# Reshaping a minibinder for a Vibrio helix-turn-helix protein

Our target was a helix-turn-helix domain-containing protein from Vibrio.

Target sequence: MSKSVPIKELDKLFTTEELAEVEYRSRSLRLSLELVELMHQTGKTRQQLLNDTGLTENDLQQIEWSGFDISISVLEKYVNALGGKLQICAETPTETKKLYVSPV

Starting minibinder: SLEEIKGVIYLVPPNLSKEEAKDLSAYIAAQAEVLARRYGAEIPELRGKTLEEVEELAERLEKQGIDVLPIMENPDGSFTMLIRPN

Co-folded model of the target and the binder:
Amino acid sequence: MSKSVPIKELDKLFTTEELAEVEYRSRSLRLSLELVELMHQTGKTRQQLLNDTGLTENDLQQIEWSGFDISISVLEKYVNALGGKLQICAETPTETKKLYVSPV
Amino acid sequence: SLEEIKGVIYLVPPNLSKEEAKDLSAYIAAQAEVLARRYGAEIPELRGKTLEEVEELAERLEKQGIDVLPIMENPDGSFTMLIRPN
């Protein structure tokens, strides 16, 4: 029977620069995980999106793995395919500004 | 629980929240990508397999001289196995 280790013990395998990469990539993949969960929450499957919408295999791979590198156009296409509307907001110390809202 | 090991620490996370599970999965995937880039090695991702099957694979790899890090159970029921390049 194998034993597991705490994830933080694995940090010792990495240089300081690599730990920064891990931290950044982890945050980035977190976005992709939320996007995949959104698909499941709407009851749609990957195959249904490929068959029934204009999303391509490359689009879905970007959603699933590219995190912060997902193009805004692919992100909007994906959200629209799920029946939603993409909004992009920036919060400053004095306000929250809507930078983009998908058309109705 | 944690136990002292000869290169393996047994981690039994009790009840991860859904958010904690997503954080952990993203962190493990990020670690695997950074290791793969450093060493040009593929990091196997073993999903849908039973723990027994993953343990058997780990033993086979170790007999081939490949340094295998401990198997980690992801919150979604999948397993992650990292290979420490020589």

Every structure and every effect on binding here was computed rather than measured.

## Trial 1: A30T and M72R

Together, A30T and M72R were predicted to weaken binding sharply. On the binder's first helix, A30 had nestled against target V22, R25 and S26, while M72, on its second strand, had only grazed the target. The variant could not be placed reliably. Threonine's branched side chain may have crowded a tight spot, though either substitution could have been responsible. The starting design remained the parent sequence, the one each trial built on.

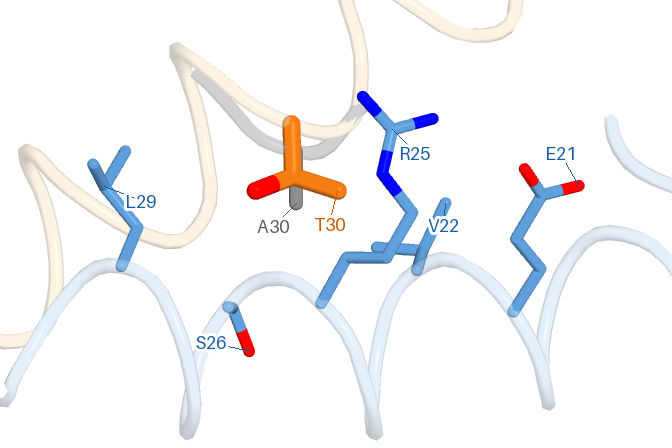
A30T beside target V22, R25 and S26, with the old side chain gray, the new one orange and target residues blue. Here and below, any dashes link polar atoms that lie close in one sampled model; some don't hold up in repeat predictions, and the text doesn't count them.

## Trial 2: R38Q and I71L

Binding was predicted to weaken with R38Q and I71L, so neither was kept. The binder's helical R38 had formed a salt bridge with target E18 and a hydrogen bond to the backbone of target L13. Glutamine, shorter and neutral, kept neither, which probably mattered more than strand position 71 losing its faint touch on target K3 and S4.

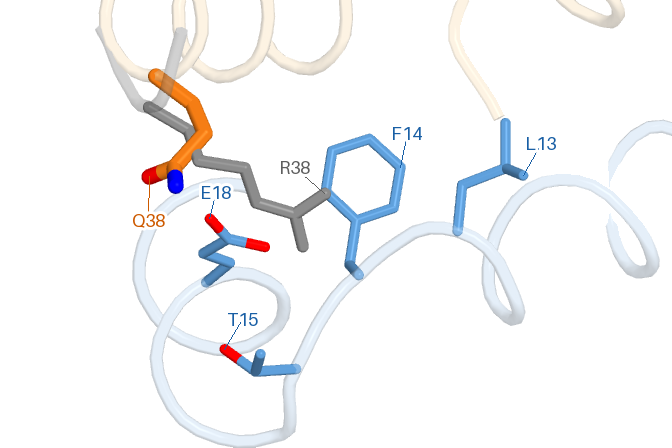
R38Q near target L13, F14 and E18.

## Trial 3: V8Q and Q31A

V8Q with Q31A was predicted to strengthen binding. In a binder loop, V8 had merely brushed target V5; Q8 rested against it and hydrogen-bonded to the backbone of target K3. Next door, binder I9 gained a backbone bond with K3, and binder Y10 settled against target V5 and E9.

On the helix, A31 gave up glutamine's hydrogen bond to target D11 and its contact with V22, keeping only F14. Notice that a design could lose a hydrogen bond and still improve, perhaps because a small nonpolar residue suited that aromatic neighbor. Both substitutions entered the parent sequence.

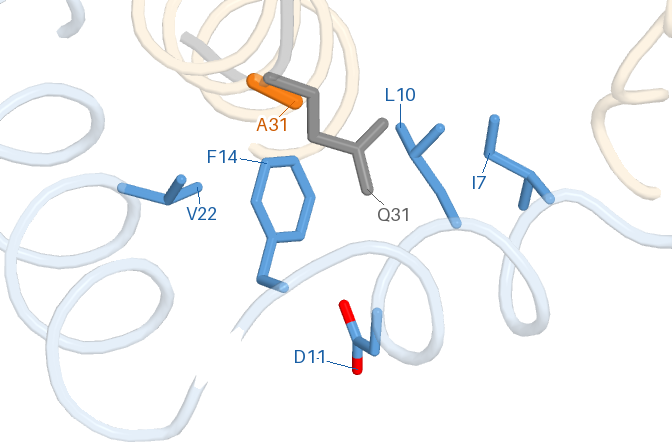
Q31A among target D11, F14 and V22.

## Trial 4: I9W and L24F

Introducing I9W and L24F weakened predicted binding, and both were dropped. On the binder's first strand, I9 had paired its backbone with target K3 and V5, but tryptophan held no lasting contact. Helix position 24 touched target I7 as either leucine or phenylalanine, so disturbed strand pairing seemed the likelier cause.

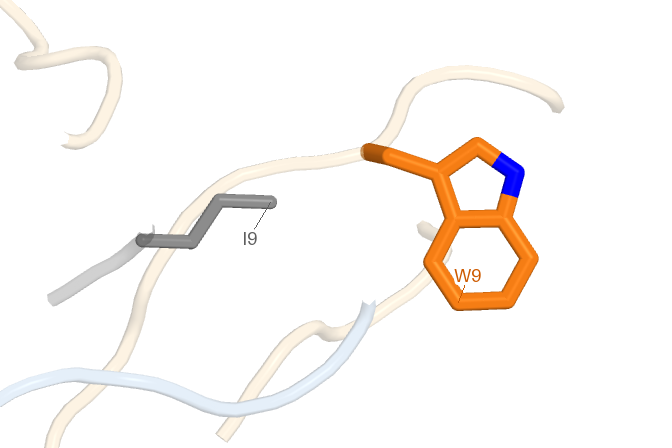
I9W, with the old binder laid onto the new pose and no target residue near enough to draw.

## Trial 5: A30M and L35A

The helix substitutions A30M and L35A were predicted to weaken binding greatly and were discarded. No trustworthy pose emerged, so we can only reason from the old contacts. Methionine may have overfilled the space against target V22, R25 and S26, while alanine probably removed the hydrophobic cover that binder L35 had given target L13 and F14.

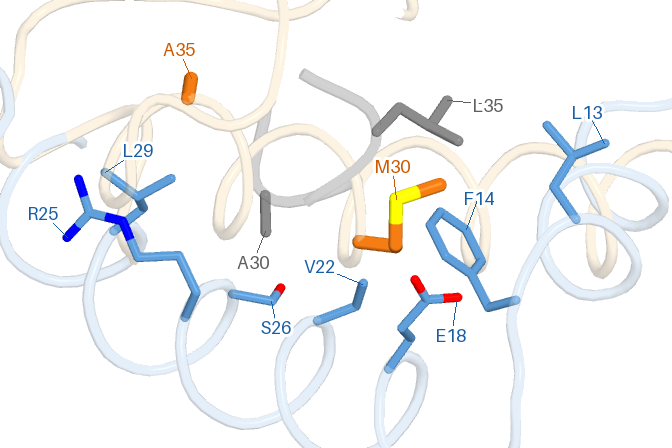
A30M and L35A laid onto the earlier pose, near target L13, F14, V22 and S26.

## Trial 6: I9W and S25Y

Paired with S25Y, I9W was predicted to weaken binding. On the helix, Y25 leaned on target L33, which serine had hardly reached. But W9 again lost the backbone bonds to target K3 and V5, and binder Q8 let go of those residues too. The added packing apparently could not repay the loosened strand, and the parent sequence stood.

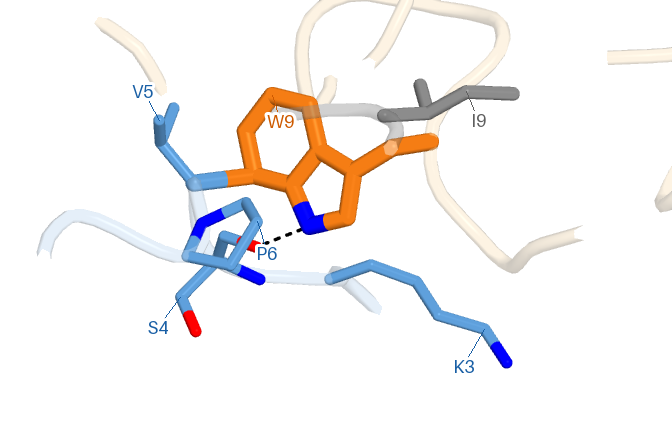
I9W near target K3, S4 and V5, with the old binder laid onto the new pose.

## Trial 7: P13M and A26F

With P13M and A26F, predicted binding weakened severely, and neither went forward. The binder's loop residue P13 had touched target I7, and its helical A26 had fitted against target S26, L29 and R30. A phenyl ring there could have pushed the helices apart, but there was no dependable structure to confirm it.

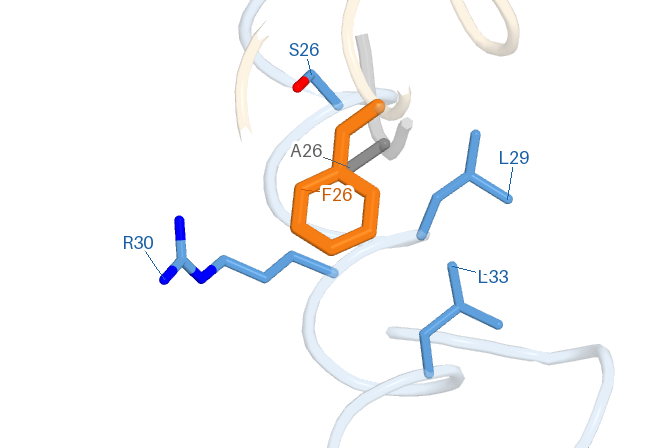
A26F facing target S26, L29, R30 and L33.

## Trial 8: Q8M and I28F

Q8M and I28F left predicted binding essentially unchanged. Methionine lay against target K3 and V5 without glutamine's hydrogen bond, while binder G7 picked up a backbone bond to K3. On the helix, F28 reached target I7, but binder E33 stopped packing against target R25. Gains and losses may have cancelled, and the parent sequence stayed as it was.

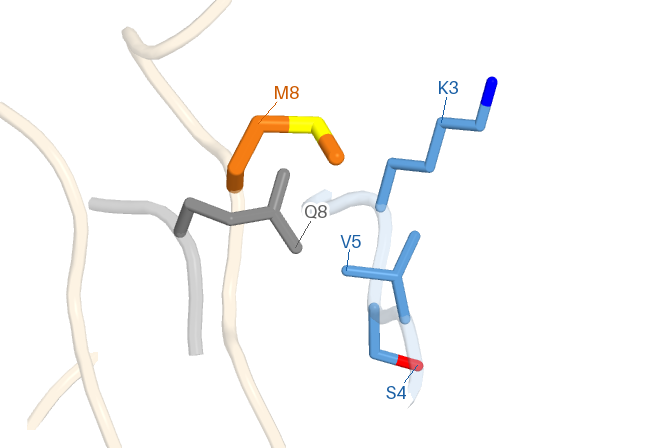
Q8M alongside target K3, S4 and V5.

## Trial 9: A26G and Y27D

A26G and Y27D, neighbors on the helix, were predicted to weaken binding drastically and were set aside. Binder Y27 had packed against target L10 and V22 and hydrogen-bonded to D11, while A26 had sat against target S26, L29 and R30. The variant had no convincing placement. Plausibly, aspartate lost the ring's packing and repelled D11, while glycine loosened the helix.

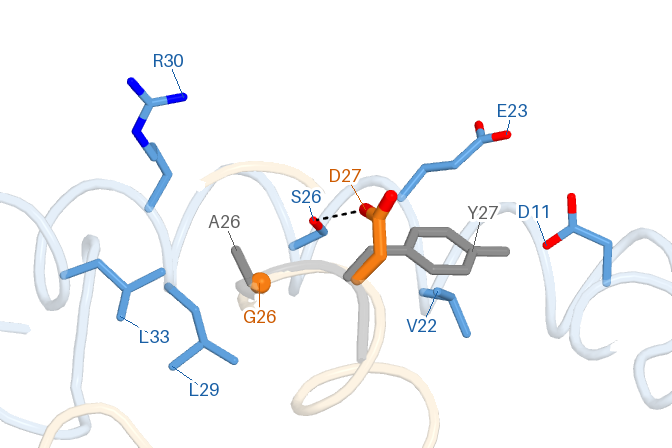
Y27D and A26G near target D11, V22, S26 and R30.

## Trial 10: Q8A and K18H

Predicted binding held about level with Q8A and K18H, and neither was adopted. Binder A8 lost the hydrogen bond to target K3 and the packing on V5. On the helix, H18 replaced lysine's salt bridge to target E37 with a hydrogen bond. This suggested that neither original side chain was essential.

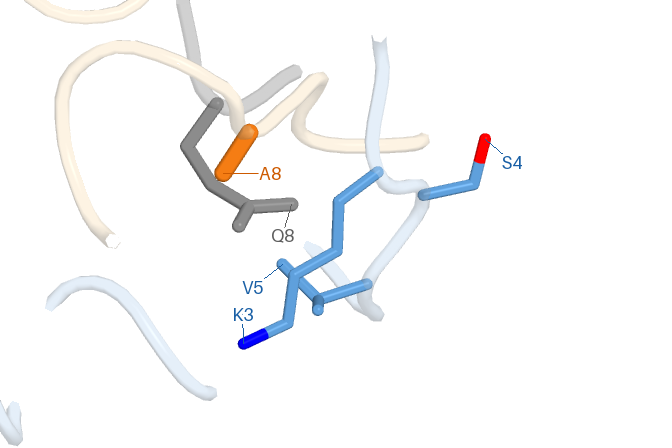
Q8A next to target K3, S4 and V5.

## Trial 11: E33Q and L35Y

On the helix, E33Q plus L35Y was predicted to weaken binding. Binder E33 had packed against target R25 and formed a salt bridge with it; glutamine offered just a hydrogen bond. Y35 still covered target L13 and F14, though binder Q8 lost its bond to target K3. The missing charge was a reasonable suspect, without clearing the bulkier tyrosine. Both were dropped.

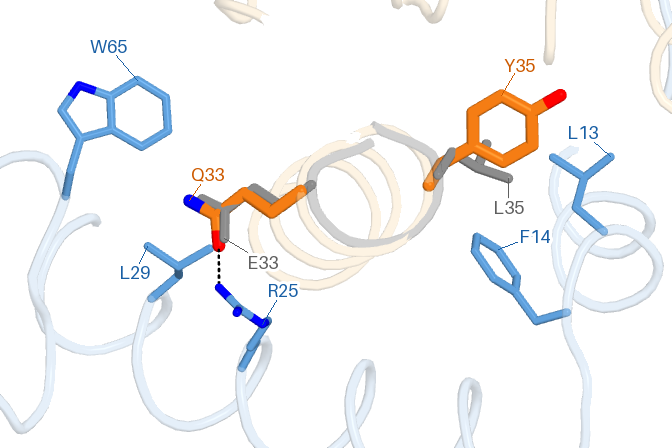
E33Q and L35Y with target L13, F14 and R25.

## Trial 12: P13A and E33D

P13A and E33D weakened binding in the prediction, leaving the parent sequence in place. The shorter D33 kept the salt bridge to target R25 but not the packing, and A13 lost proline's contact with target I7. The binder also shifted: its second strand paired with target V5, while Q8 and I9 lost their bonds to target K3. So keeping the charge was not enough in this pair.

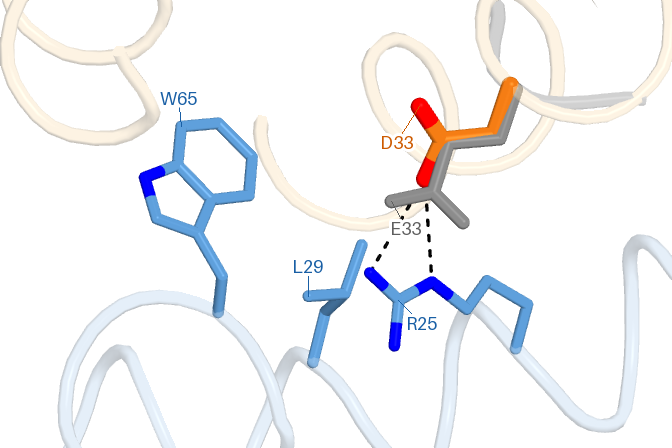
E33D near target R25, L29 and W65.

## Trial 13: E19I and A31E

Binding was predicted to weaken steeply with the helix substitutions E19I and A31E, which were not kept. Isoleucine could not replace E19's salt bridge to target R30, and glutamate put a charge where A31 had met the nonpolar ring of target F14. Either could have been costly, but the variant's pose was too uncertain to tell.

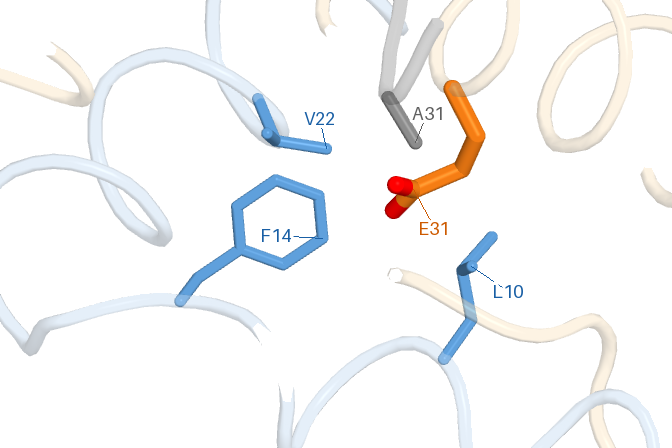
A31E laid onto the earlier pose, beside target L10, F14 and V22.

## Trial 14: Y10Q and L35P

Y10Q and L35P were predicted to weaken binding by a wide margin and were discarded. The binder's strand residue Y10 had spread across target V5, I7, E9 and L10, and its L35 had covered target L13 and F14. No reliable complex was found. Glutamine presumably lacked the ring's broad surface, and proline, unable to donate a backbone hydrogen bond, may have broken the helix.

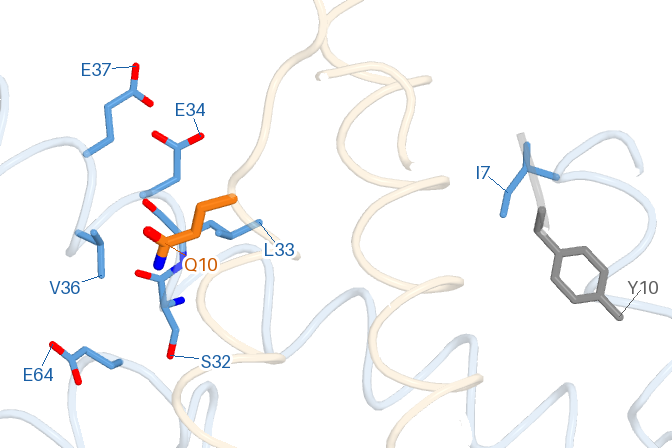
Y10Q laid onto the earlier pose, with target residues including I7, L33 and E37.

## Trial 15: E19H and M72R

Combining E19H with M72R was predicted to weaken binding, so the parent sequence carried on. Histidine removed the like-charge pairing of binder E19 with target E34, but reduced the salt bridge with target R30 to a hydrogen bond. Position 72 had no persistent contact before or after, which pointed tentatively to the lost bridge.

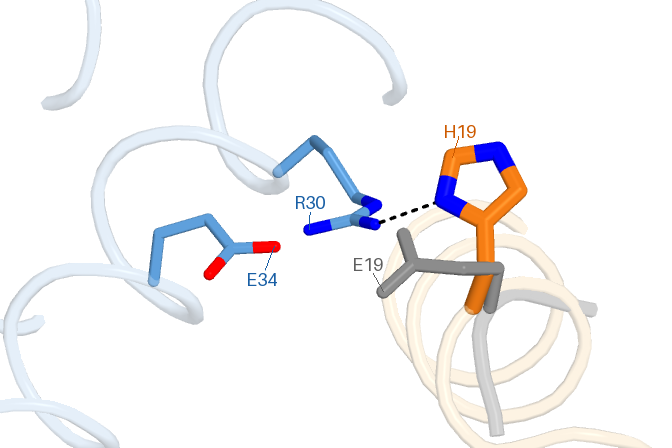
E19H beside target R30 and E34.

## Trial 16: I9Y and A31I

Predicted binding weakened with I9Y and A31I, and neither was retained. Binder Y9 touched target S4 but lost the backbone pairing with K3 and V5, while binder I31 reached target L10 as well as F14. The pose moved, and binder Q8 and Y10 came away from target V5. Extra bulk seemed to have bought local packing at the strand's expense.

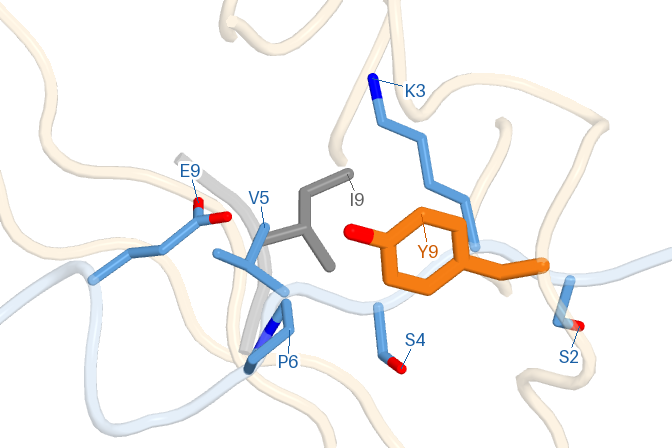
I9Y near target K3, S4 and V5, with the old binder laid onto the new pose.

## Trial 17: V12I and E42V

The loop substitutions V12I and E42V were predicted to strengthen binding greatly. Binder V12 had only skimmed target I7; isoleucine, one carbon larger, packed against it, plausibly filling a hydrophobic gap. Position 42 made no sustained contact in either form, and binder E33 lost its packing on target R25. These contacts did not fully explain so large a gain, and neither substitution was tested alone. Both joined the parent sequence.

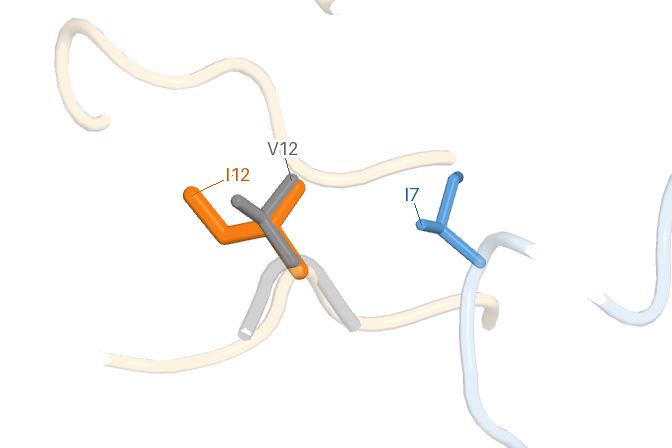
V12I beside target I7.

## Trial 18: I9M and A30G

Against this new parent sequence, I9M and A30G were predicted to weaken binding substantially, and both were dropped. Binder M9 lost isoleucine's packing on target S4, yet kept the backbone bond to V5 and added one to K3. Binder G30 scarcely reached target V22, R25 and S26, and the backbone hydrogen bond to S26 passed from binder Y27 to A26. With the strand still paired, the large loss may have owed more to removing alanine's methyl group.

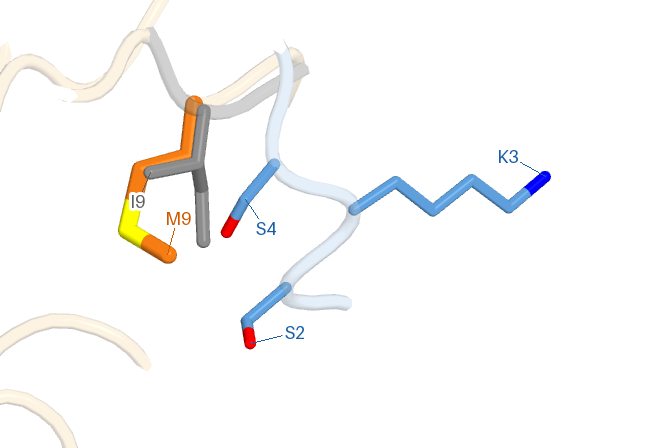
I9M near target S2, K3 and S4.

## What this target wants from a binder

The best design came from trial 17 and carried V8Q, V12I, Q31A and E42V. It was predicted to bind far more strongly than the start, with a confidently modelled interface.

Final sequence: SLEEIKGQIYLIPPNLSKEEAKDLSAYIAAAAEVLARRYGAVIPELRGKTLEEVEELAERLEKQGIDVLPIMENPDGSFTMLIRPN

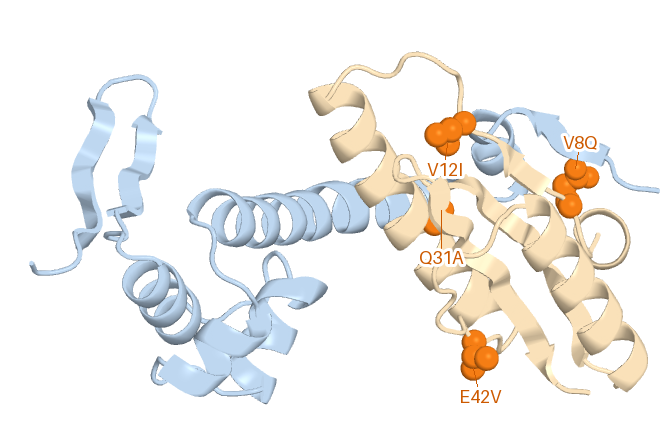
The whole final complex, with the target pale blue, the binder pale orange and side chains that differ from the start as orange spheres.

So what should we take away? Substitutions always came in pairs, so preferences at single positions remained inferences. The predictions favored a binder strand, I9 to L11, paired backbone to backbone with target V5 and I7. They favored an aromatic Y10 over that segment, and hydrophobic I12, L24, I28 and M72 around target I7. Binder positions 8 and 18 looked tolerant.

Along the binder's helix, they favored alanine at 26 and 30, against the target helix, and at 31, against target F14. Binder Y27 supplied both packing and hydrogen bonding, and nonpolar V34 and L35 covered target F14. Complementary charges lined this core: binder E19 and D23 met target R30, binder K22 met E34 and E37, binder E33 met R25, and binder R37 and R38 met E21 and E18, respectively.

Finally, the predictions argued against aromatic residues at binder position 9, bulk or glycine at 26 and 30, acids at 27 and 31, alanine or proline at 35, and neutralizing the charges at 19, 33 and 38.